A lone histidine, set among threonine, alanine and glutamine side chains on a face of β-strands, marks this site on the YceI-like domain-containing protein from Chitinophaga. The binder is a nanobody of 121 residues, numbered sequentially along its chain rather than by an antibody scheme. Every structure and every effect on binding described here is computed, not measured.

Target sequence: MRTLTFILTIFCLLAFKAPAPRGVKWVVLNNILVRVSGSTNVNKFSCEIKNYPYRDTLICYQNNGSEIVRLSGKLEMAVFDFDCLDKMMTHDLRETLKANQHPSLRIALLSLQKYPAQNGAPEQLCGNVAIELAGVTKEMSLYLTTTTDDQKMIHMAGSKNIRFSDFGLVPPRKFGGMIRAKDDLVVSFQFNFKVID

Starting nanobody: QVQLQESGGGLVQAGGSLRLSCAASGRTFDILLMGWYRQAPGKERELVATIFFSGTPGYADSVRGRFTIARDNAKNTVYLQMNSLNPEDTAVYYCNAYGPDDDDDSIPSYWGQGTQVTVSS

Predicted complex (target, then binder):
Amino acid sequence: MRTLTFILTIFCLLAFKAPAPRGVKWVVLNNILVRVSGSTNVNKFSCEIKNYPYRDTLICYQNNGSEIVRLSGKLEMAVFDFDCLDKMMTHDLRETLKANQHPSLRIALLSLQKYPAQNGAPEQLCGNVAIELAGVTKEMSLYLTTTTDDQKMIHMAGSKNIRFSDFGLVPPRKFGGMIRAKDDLVVSFQFNFKVID
Amino acid sequence: QVQLQESGGGLVQAGGSLRLSCAASGRTFDILLMGWYRQAPGKERELVATIFFSGTPGYADSVRGRFTIARDNAKNTVYLQMNSLNPEDTAVYYCNAYGPDDDDDSIPSYWGQGTQVTVSS
């Protein structure tokens, strides 16, 4: 009698720990684009990362009765992978971003206002992201342009105006201050995902 | 602050081909996505094809395998190559672009004025 009660108690505890909500998996595809664009008092510059060689998966959760999608997982990229198409400018970017001390750029897609529709029409979805750069993490809201296709692909792009100073960084200066980078930057990105059940 | 100009429409026989162009001007450096929509008489405007600034394309089911979208980043121009045309492809074709309009989070959608495509049987 007491042994059966003990088994019932264990079963009730296991039943109270119902299975976690099933998540939809988004595998990050190799073809990406992360672009940082800015200007100096004399010219403009653009630096890019075009390849994601890691096999990372984001897990999407959606509570019953809510349209909001929460995501777990993050994309980690090496700051040394930025290419500004000019050797000196690429070196200056790495130095400005403190790449030796903080070699990683990390992006977490935290939430979307809803799950992307499967009709293939472009959507503008509000999302929350966290960006870690130079050891500083900033959460921000932005609109994401998304498309989907019949091969379970999700294409997602966004753009956000940020500042060097938002991440505790100082805009670079050259030649005794004759060439000065502006604090304002535009970060643009394209990520592609494959949906796996 | 983005202007879109379509060209390349016209009359073509069924089974023929056309190539549409859409040139973007103004503040084009932040355009994330461009595409083509079409509207036949008495029907709603429908998506045809899209292309991201990364070059990633997308197609509606009705045109997949017959139409190809491409972009020339140096000219800020998007092309729609339309092959194996049939009378159901007859429509006004509109170029569309998505991107920020200014430094805040607004997301404007820009439209061209359209170009007529007529496919005779």
């Amino acid at each position: 009698m007491r042994t059966l009660t003990f088994i019932l108690t264990i079963f009730c505890l296991l039943a109270f720990k119902a299975p976690a909500p099933r998540g939809v998996k988004w595998v990050v595809l190799n073809n990406i684009l992360v672009r940082v664009s800015g200007s100096t008092n004399v010219n403009k510059f653009s630096c890019e990362i075009k390849n994601y060689p890691y096999r990372d998966t984001l897990i999407c959760y959606q509570n019953n009765g809510s349209e909001i999608v929460r995501l777990s997982g993050k994309l980690e990229m090496a700051v040394f992978d930025f290419d500004c198409l000019d050797k000196m400018m690429t070196h200056d970017l790495r130095e400005t971003l403190k790449a030796n001390q903080h070699p990683s750029l990390r992006i977490a897609l935290l939430s979307l206002q809803k799950y992307p529709a499967q009709n293939g029409a472009p959507e503008q979805l509000c999302g929350n992201v966290a960006i870690e750069l130079a050891g500083v993490t900033k959460e921000m809201s932005l609109y994401l342009t998304t498309t989907t296709d019949d091969q379970k692909m999700i294409h997602m792009a966004g753009s956000k105006n940020i500042r060097f100073s938002d991440f505790g960084l100082v805009p670079p200066r050259k030649f005794g201050g004759m060439i000065r980078a502006k604090d304002d930057l535009v970060v643009s990105f394209q990520f592609n995902f494959k949906v796996i059940d | 602050q983005v202007q879109l100009q379509e060209s390349g429409g016209g009359l073509v026989q069924a089974g023929g081909s056309l190539r549409l162009s859409c040139a973007a001007s103004g503040r084009t450096f932040d355009i994330l996505l461009m595409g083509w929509y079409r509207q036949a008489p008495g029907k709603e405007r429908e998506l045809v094809a899209t292309i991201f600034f990364s070059g990633t394309p997308g197609y509606a089911d009705s045109v997949r395998g017959r139409f190809t979208i491409a972009r020339d980043n140096a000219k800020n121009t998007v092309y729609l190559q339309m092959n194996s045309l049939n009378p159901e492809d007859t429509a006004v074709y509109y170029c569309n672009a998505y991107g920020p309009d200014d430094d805040d989070d607004s997301i404007p959608s820009y439209w061209g004025q359209g170009t007529q495509v007529t496919v005779s049987s």

In the starting model, the nanobody's CDR2 places Phe52 against that histidine, target His155, and Phe53 against target Leu33 and Arg35. From CDR1, binder Leu32 covers target Ala157 to Ser159, while CDR3 reaches target Pro122, Gln124 and Tyr143. Each candidate mutates the nanobody and is compared with the working design, the best one so far.

Leu33 to Val with Phe52 to Tyr ranks far lower, and no reliable pose emerges. Binder Leu33 lies against target Pro122 and Thr145, and Phe52 against target Thr145, Thr147, His155, Ala157 and Gln190. Valine shortens the first side chain and tyrosine adds a hydroxyl to the second, which may be hard to accommodate in so enclosed a spot.

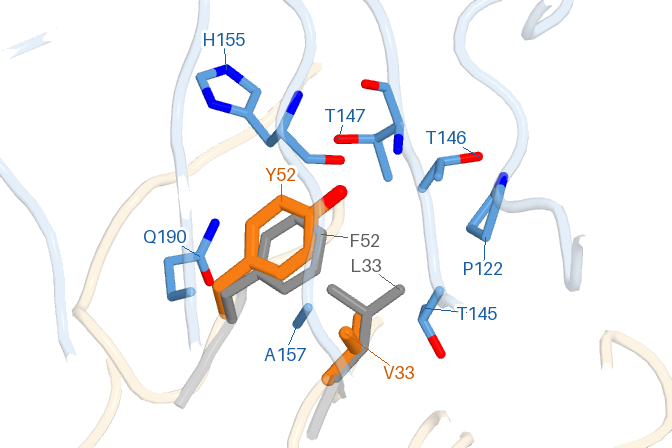
Phe52 to Tyr and Leu33 to Val, overlaid on the earlier pose near target Pro122 and His155, with old side chains gray, new ones orange and target residues blue. Here and below, any dashes link polar atoms that lie close in one sampled model; the text follows the consensus of the predictions, so the two can differ.

Asp30 to Gly, Leu33 to Arg and Thr50 to Asn are strongly disfavored by the calculation, which cannot place the nanobody with confidence. Asp30 and Thr50 only graze target Val186 and Pro122, respectively. The likelier culprit is Arg33, which brings a long, charged side chain to leucine's uncharged patch.

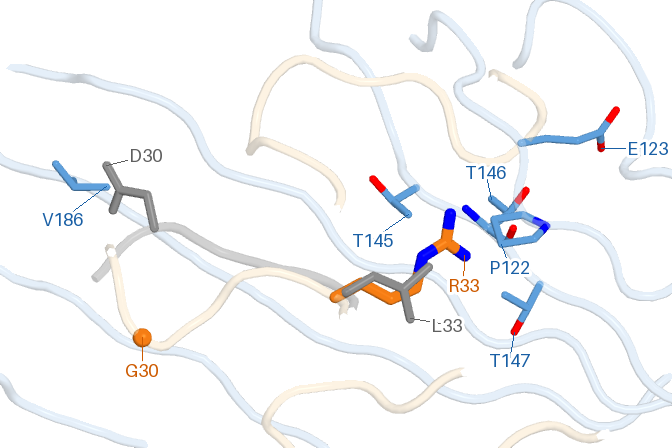
Leu33 to Arg and Asp30 to Gly, overlaid on the earlier pose near target Pro122, Thr145 and Val186.

With Phe52 to Leu, Phe53 to Ile and Tyr98 to Gly, predicted affinity is much lower and the pose is uncertain. Phe53 spans target Leu33, Arg35 and Ser188 to Gln190, and Tyr98 rests on target Pro122 and Gln124. Losing these rings along with Phe52 probably removes too much of the flat surface that covers the strands.

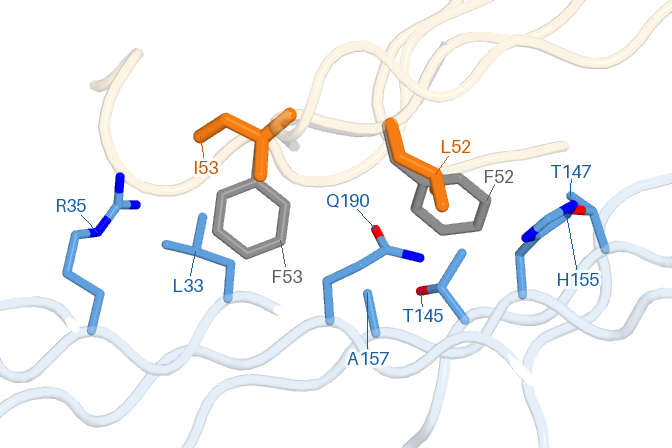
Phe52 to Leu and Phe53 to Ile, overlaid on the earlier pose near target Leu33, Arg35 and His155.

Phe52 to Asp, Ser54 to Ile and Asp103 to Asn also rank far lower, without a dependable pose. Aspartate puts a charge where a ring was, and isoleucine cannot make Ser54's side-chain hydrogen bond to target Gln190. Asp103 has no lasting contact, so the CDR2 mutations are the more plausible cause.

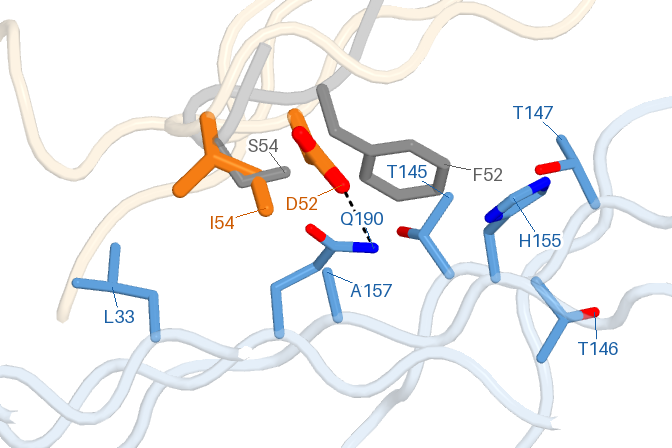
Phe52 to Asp and Ser54 to Ile beside target Thr147, His155 and Gln190.

Phe52 to Trp, Asp104 to Ser and Ser106 to Pro rank higher, and this candidate becomes the working design. Tryptophan keeps the contacts with target Thr147, His155, Ala157 and Gln190 and adds a hydrogen bond to Thr147, which phenylalanine has no donor to make. Neither CDR3 position had a stable contact before. Now Ser104 hydrogen-bonds to target Ser159 and Asn161, and Pro106 sits against target Tyr143, as prolines often do with aromatic rings. The pose shifts, giving binder Asp30 a salt bridge to target Arg35 and drawing binder Leu32 off target Ala157 and Gly158. The gain cannot be assigned to any one mutation.

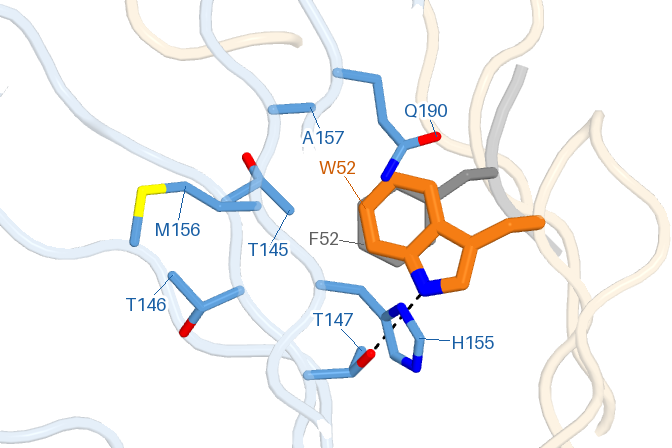
Phe52 to Trp among target Thr145, Thr147, His155, Ala157 and Gln190.

For Phe29 to Pro with Asp105 to Ser, predicted affinity is far lower, and the model finds no convincing placement. In the working design, Asp105 touches target Leu142, hydrogen-bonds to the backbone of target Tyr143 and forms a salt bridge with target Lys160, which neutral serine cannot do. Phe29 merely brushes target Arg35, but proline there could distort CDR1.

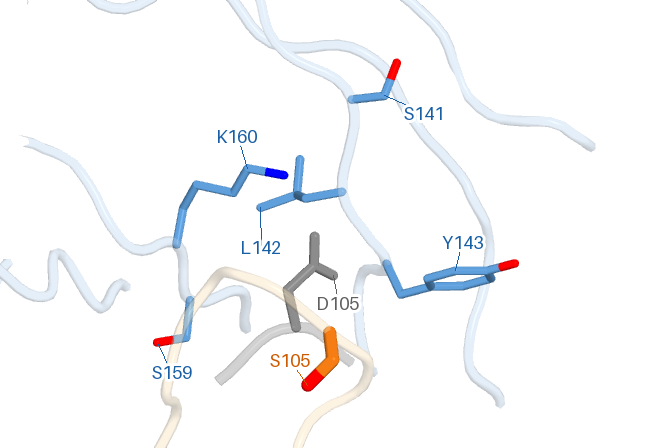
Asp105 to Ser, overlaid on the earlier pose near target Leu142, Tyr143 and Lys160.

Asp30 to Glu with Pro100 to Val is favored by the calculation, and both are carried forward into a new working design. The longer glutamate keeps the salt bridge to target Arg35 and also reaches target Ser159. Valine touches Ser159 as proline did, but may let the CDR3 backbone settle more freely. The pose moves again: binder Leu32 returns to target Ala157 and Gly158, and Trp52 gains target Thr146 while losing its hydrogen bond to Thr147. That bond is therefore not needed for a higher ranking.

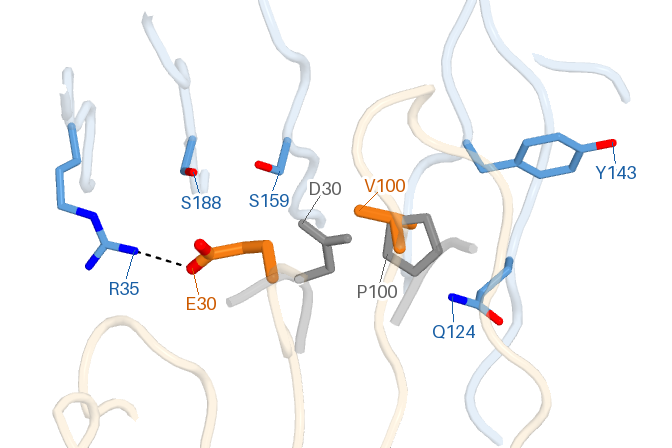
Asp30 to Glu and Pro100 to Val near target Arg35 and Ser159, with the old binder overlaid on the new pose.

Thr56 to Ile with Pro108 to Leu ranks lower. Ile56 skims target Asn31 and Asn192 as threonine did, plus His155, and Leu108 makes only a faint new contact with target Gln124. Meanwhile binder Ser104 loses its hold on target Leu142 and its hydrogen bonds to the Tyr143 backbone. Removing the nearby proline may have loosened CDR3.

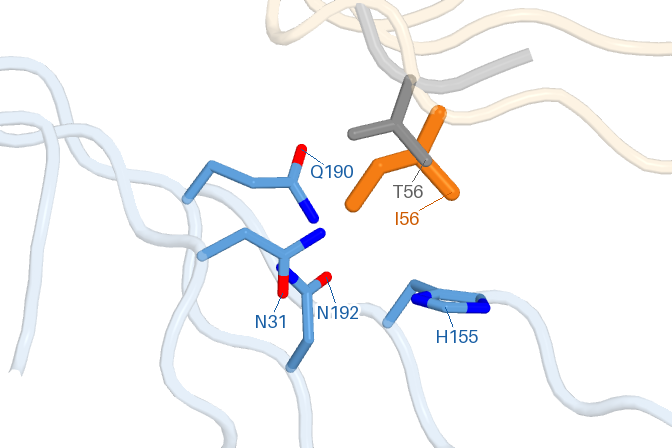
Thr56 to Ile near target Asn31, His155 and Asn192.

When Ser54 to Asn accompanies Pro108 to Leu, predicted affinity is much lower. Asn54 still touches target Leu33 and Gln190, but its hydrogen bond goes to the backbone of target Asn31 instead of to Gln190. Binder Phe53 loses target Arg35, and Tyr98 loses target Gln124. Position 108 stays clear of the target, so the larger side chain at 54 may be nudging CDR2 out of place.

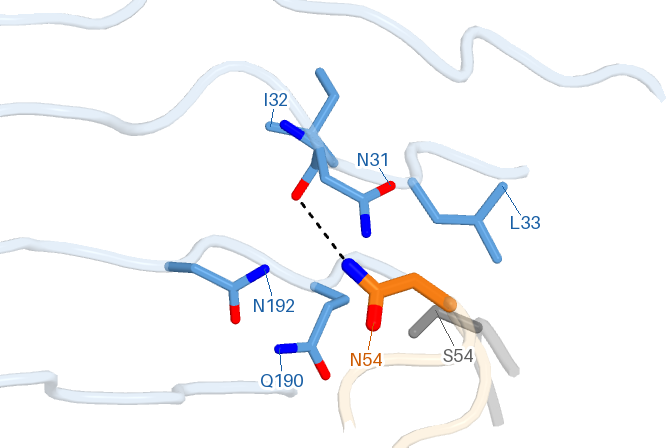
Ser54 to Asn beside target Asn31, Leu33 and Gln190.

The calculation heavily disfavors Leu33 to Val, Ser54 to Asn and Thr56 to Ile, and yields no trustworthy pose. The combination alters the binder's contact with target Pro122 and the serine bonded to target Gln190 at once. Each mutation has appeared in a lower-ranking candidate, and their shares cannot be separated.

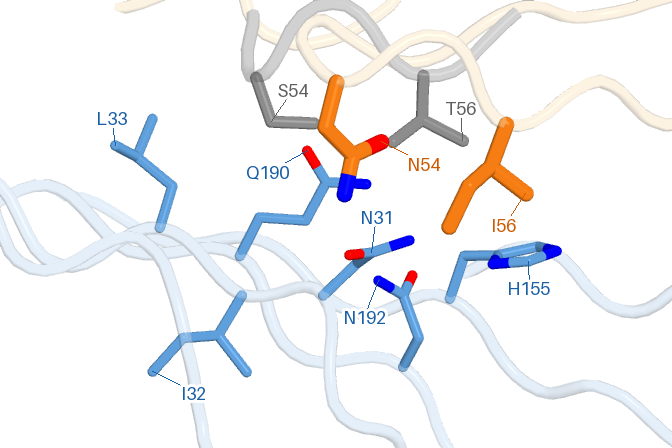
Ser54 to Asn and Thr56 to Ile near target Asn31, Gln190 and Asn192.

Phe53 to Ile, Ser54 to Asn and Tyr98 to Asn give lower predicted affinity. Where phenylalanine covers target Leu33, Arg35, Ala157 and Ser188 to Gln190, the smaller isoleucine reaches only Leu33. Asn54 bonds to Gln190 through its backbone, and Asn98 hardly meets the Pro122 and Gln124 surface on which tyrosine rested. CDR3 also loses backbone hydrogen bonds, from Gly99 to target Gln124 and from Ser104 to target Tyr143.

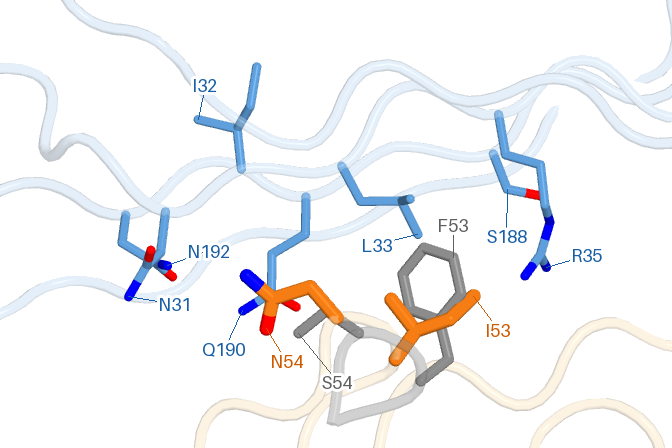
Phe53 to Ile and Ser54 to Asn beside target Leu33, Arg35 and Gln190.

Phe53 to Ile and Ser54 to Asn, with Tyr98 left in place, rank far lower than the working design. Ile53 again holds only target Leu33, and the same CDR3 backbone bonds disappear. Asn54's hydrogen bonding to target Gln190 and a new salt bridge from binder Asp103 to target Lys160 do not compensate. The contacts do not explain why this pair fares worse than it does with Asn98.

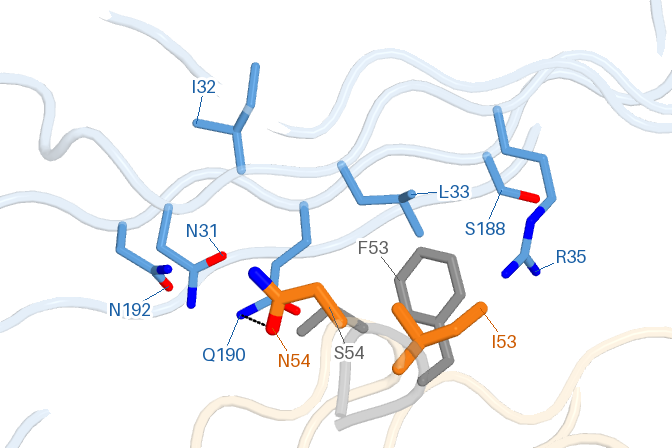
Phe53 to Ile and Ser54 to Asn near target Leu33, Ser188 and Gln190.

Predicted affinity is sharply lower with Leu33 to Val, Tyr98 to Glu and Asp105 to Thr, and the placement is unreliable. Binder Leu33 and Tyr98 both lean on target Pro122, whose nonpolar ring offers nothing to a carboxylate. Asp105 now only grazes target Tyr143, so disturbing the Pro122 patch seems the likelier cause.

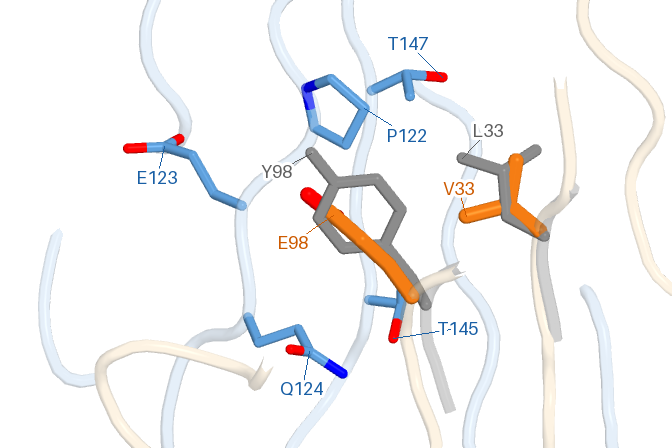
Tyr98 to Glu and Leu33 to Val, overlaid on the earlier pose near target Pro122 and Gln124.

Trp52 to Ser, Ser54 to Lys and Ser104 to Lys rank far lower, leaving no credible pose. Serine cannot fill tryptophan's space between target Thr145, His155 and Gln190. The lysines replace small hydrogen-bonding residues, Ser54 at target Gln190 and Ser104 at target Tyr143 and Ser159, and probably fit neither spot.

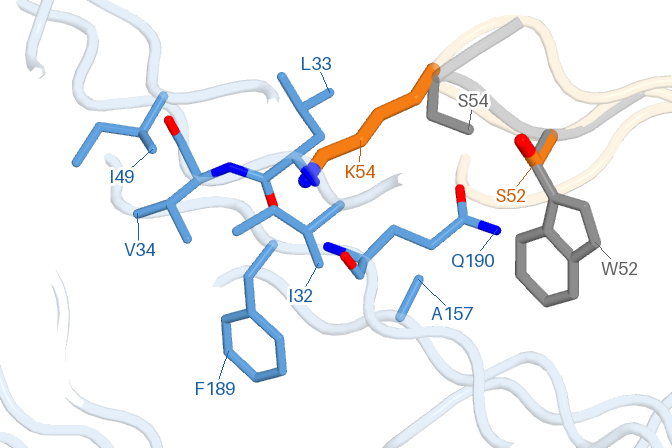
Trp52 to Ser and Ser54 to Lys, overlaid on the earlier pose near target Leu33, Ala157 and Gln190.

Phe53 to Tyr, Tyr98 to Lys and Val100 to Ile are strongly disfavored by the calculation. The pose changes, and binder Glu30 ends up by target Glu48 and Lys50. Tyr53 keeps none of phenylalanine's contacts, Ile100 leaves target Ser159, and Lys98 touches target Thr145 in place of Pro122 and Gln124. There may be no room for a hydroxyl at 53, though the lysine could equally be responsible.

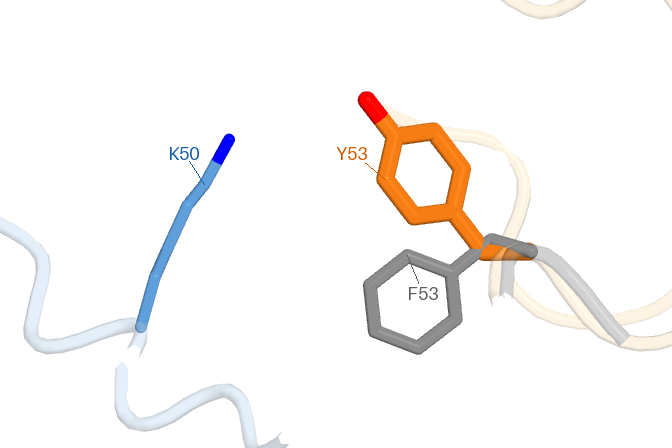
Phe53 to Tyr with target Lys50, the old binder overlaid on the new pose.

Ser54 to Thr, Asp102 to Ser and Pro106 to Tyr bring a much lower predicted affinity. Thr54 keeps the hydrogen bond to target Gln190 but trades target Leu33 for Ile32. Ser102 gains a backbone bond to target Asn161, which aspartate only brushed, and Tyr106 retains target Tyr143 but not Gln124. The pose shifts and binder Phe53 loses target Ala157, suggesting that added bulk at 54 or 106 upsets the fit.

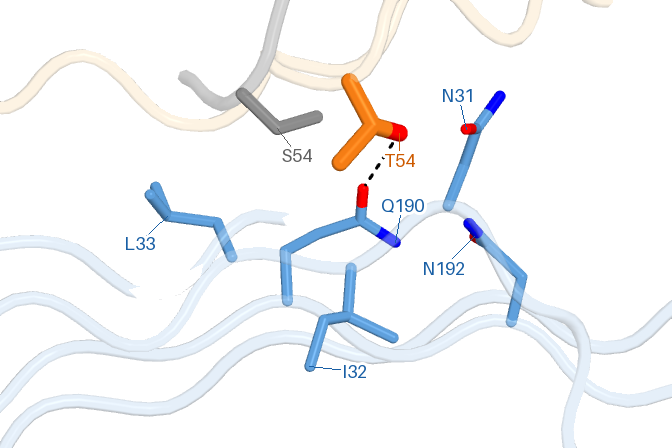
Ser54 to Thr beside target Ile32, Leu33 and Gln190.

Leu33 to Val with Asp102 to Glu ranks lower. Valine still touches target Pro122, and Glu102 gains a backbone hydrogen bond to target Asn161, so the contacts offer no clear reason. The shorter valine may simply fill its space less well.

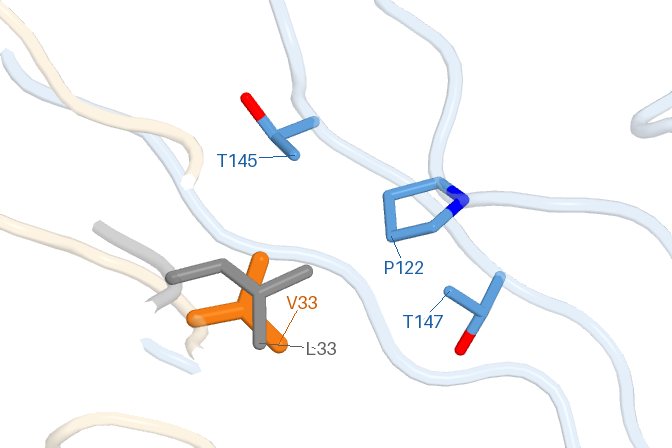
Leu33 to Val near target Pro122, Thr145 and Thr147.

With Tyr98 to Phe, Asp102 to Thr and Ser104 to Arg, the candidate ranks far lower. Phe98 preserves the contacts with target Pro122 and Gln124 and adds Thr145, while Thr102 settles against target Asn161 and Val186. Arg104, however, keeps none of serine's contacts with target Leu142, Tyr143 and Ser159, and binder Pro106 loses target Gln124. The arginine is the most likely cause.

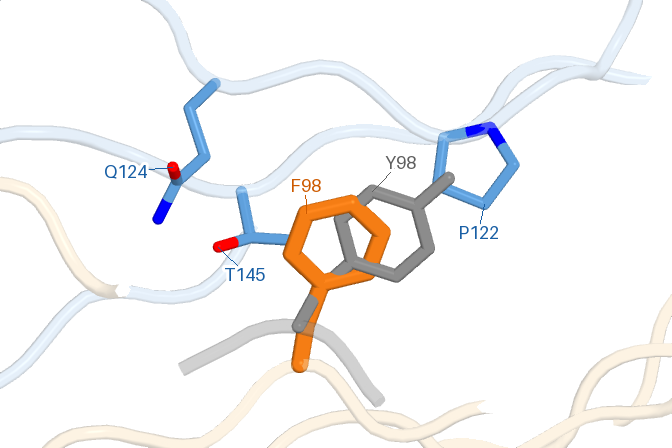
Tyr98 to Phe against target Pro122, Gln124 and Thr145.

The best design overall carries Asp30 to Glu, Phe52 to Trp, Pro100 to Val, Asp104 to Ser and Ser106 to Pro. It ranks far higher than the starting nanobody, and its interface is predicted with confidence.

Final nanobody: QVQLQESGGGLVQAGGSLRLSCAASGRTFEILLMGWYRQAPGKERELVATIWFSGTPGYADSVRGRFTIARDNAKNTVYLQMNSLNPEDTAVYYCNAYGVDDDSDPIPSYWGQGTQVTVSS

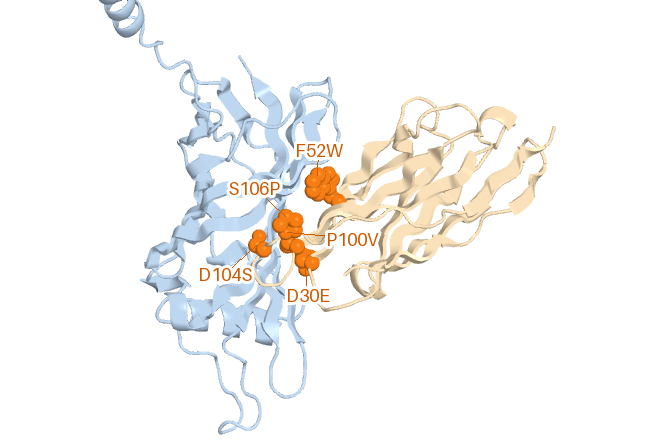
The whole final complex, with the target pale blue, the binder pale orange and the side chains that differ from the start as orange spheres.

The predictions favor a binder that lays aromatic rings across this target's strands: tryptophan at 52 over target Thr145 to Thr147, His155 and Ala157, and phenylalanine at 53 between target Leu33, Arg35 and Gln190. Beside them they favor a small serine at 54, hydrogen-bonded to target Gln190. In CDR1, an acidic side chain at 30 pairs with target Arg35, and leucine at 32 covers target Ala157 and Gly158. Binder Leu33 and Tyr98 share target Pro122. In CDR3, Gly99 bonds to target Gln124 through its backbone, Val100 meets target Ser159, Ser104 bonds to the target Tyr143 backbone, and Pro106 rests against that tyrosine.

The calculation disfavors candidates with smaller side chains or tyrosine at 52 or 53, anything larger than serine at 54, valine or arginine at 33, a charge at 98, or a long basic residue at 104. Because the mutations always come in combination, these preferences are inferences rather than isolated effects.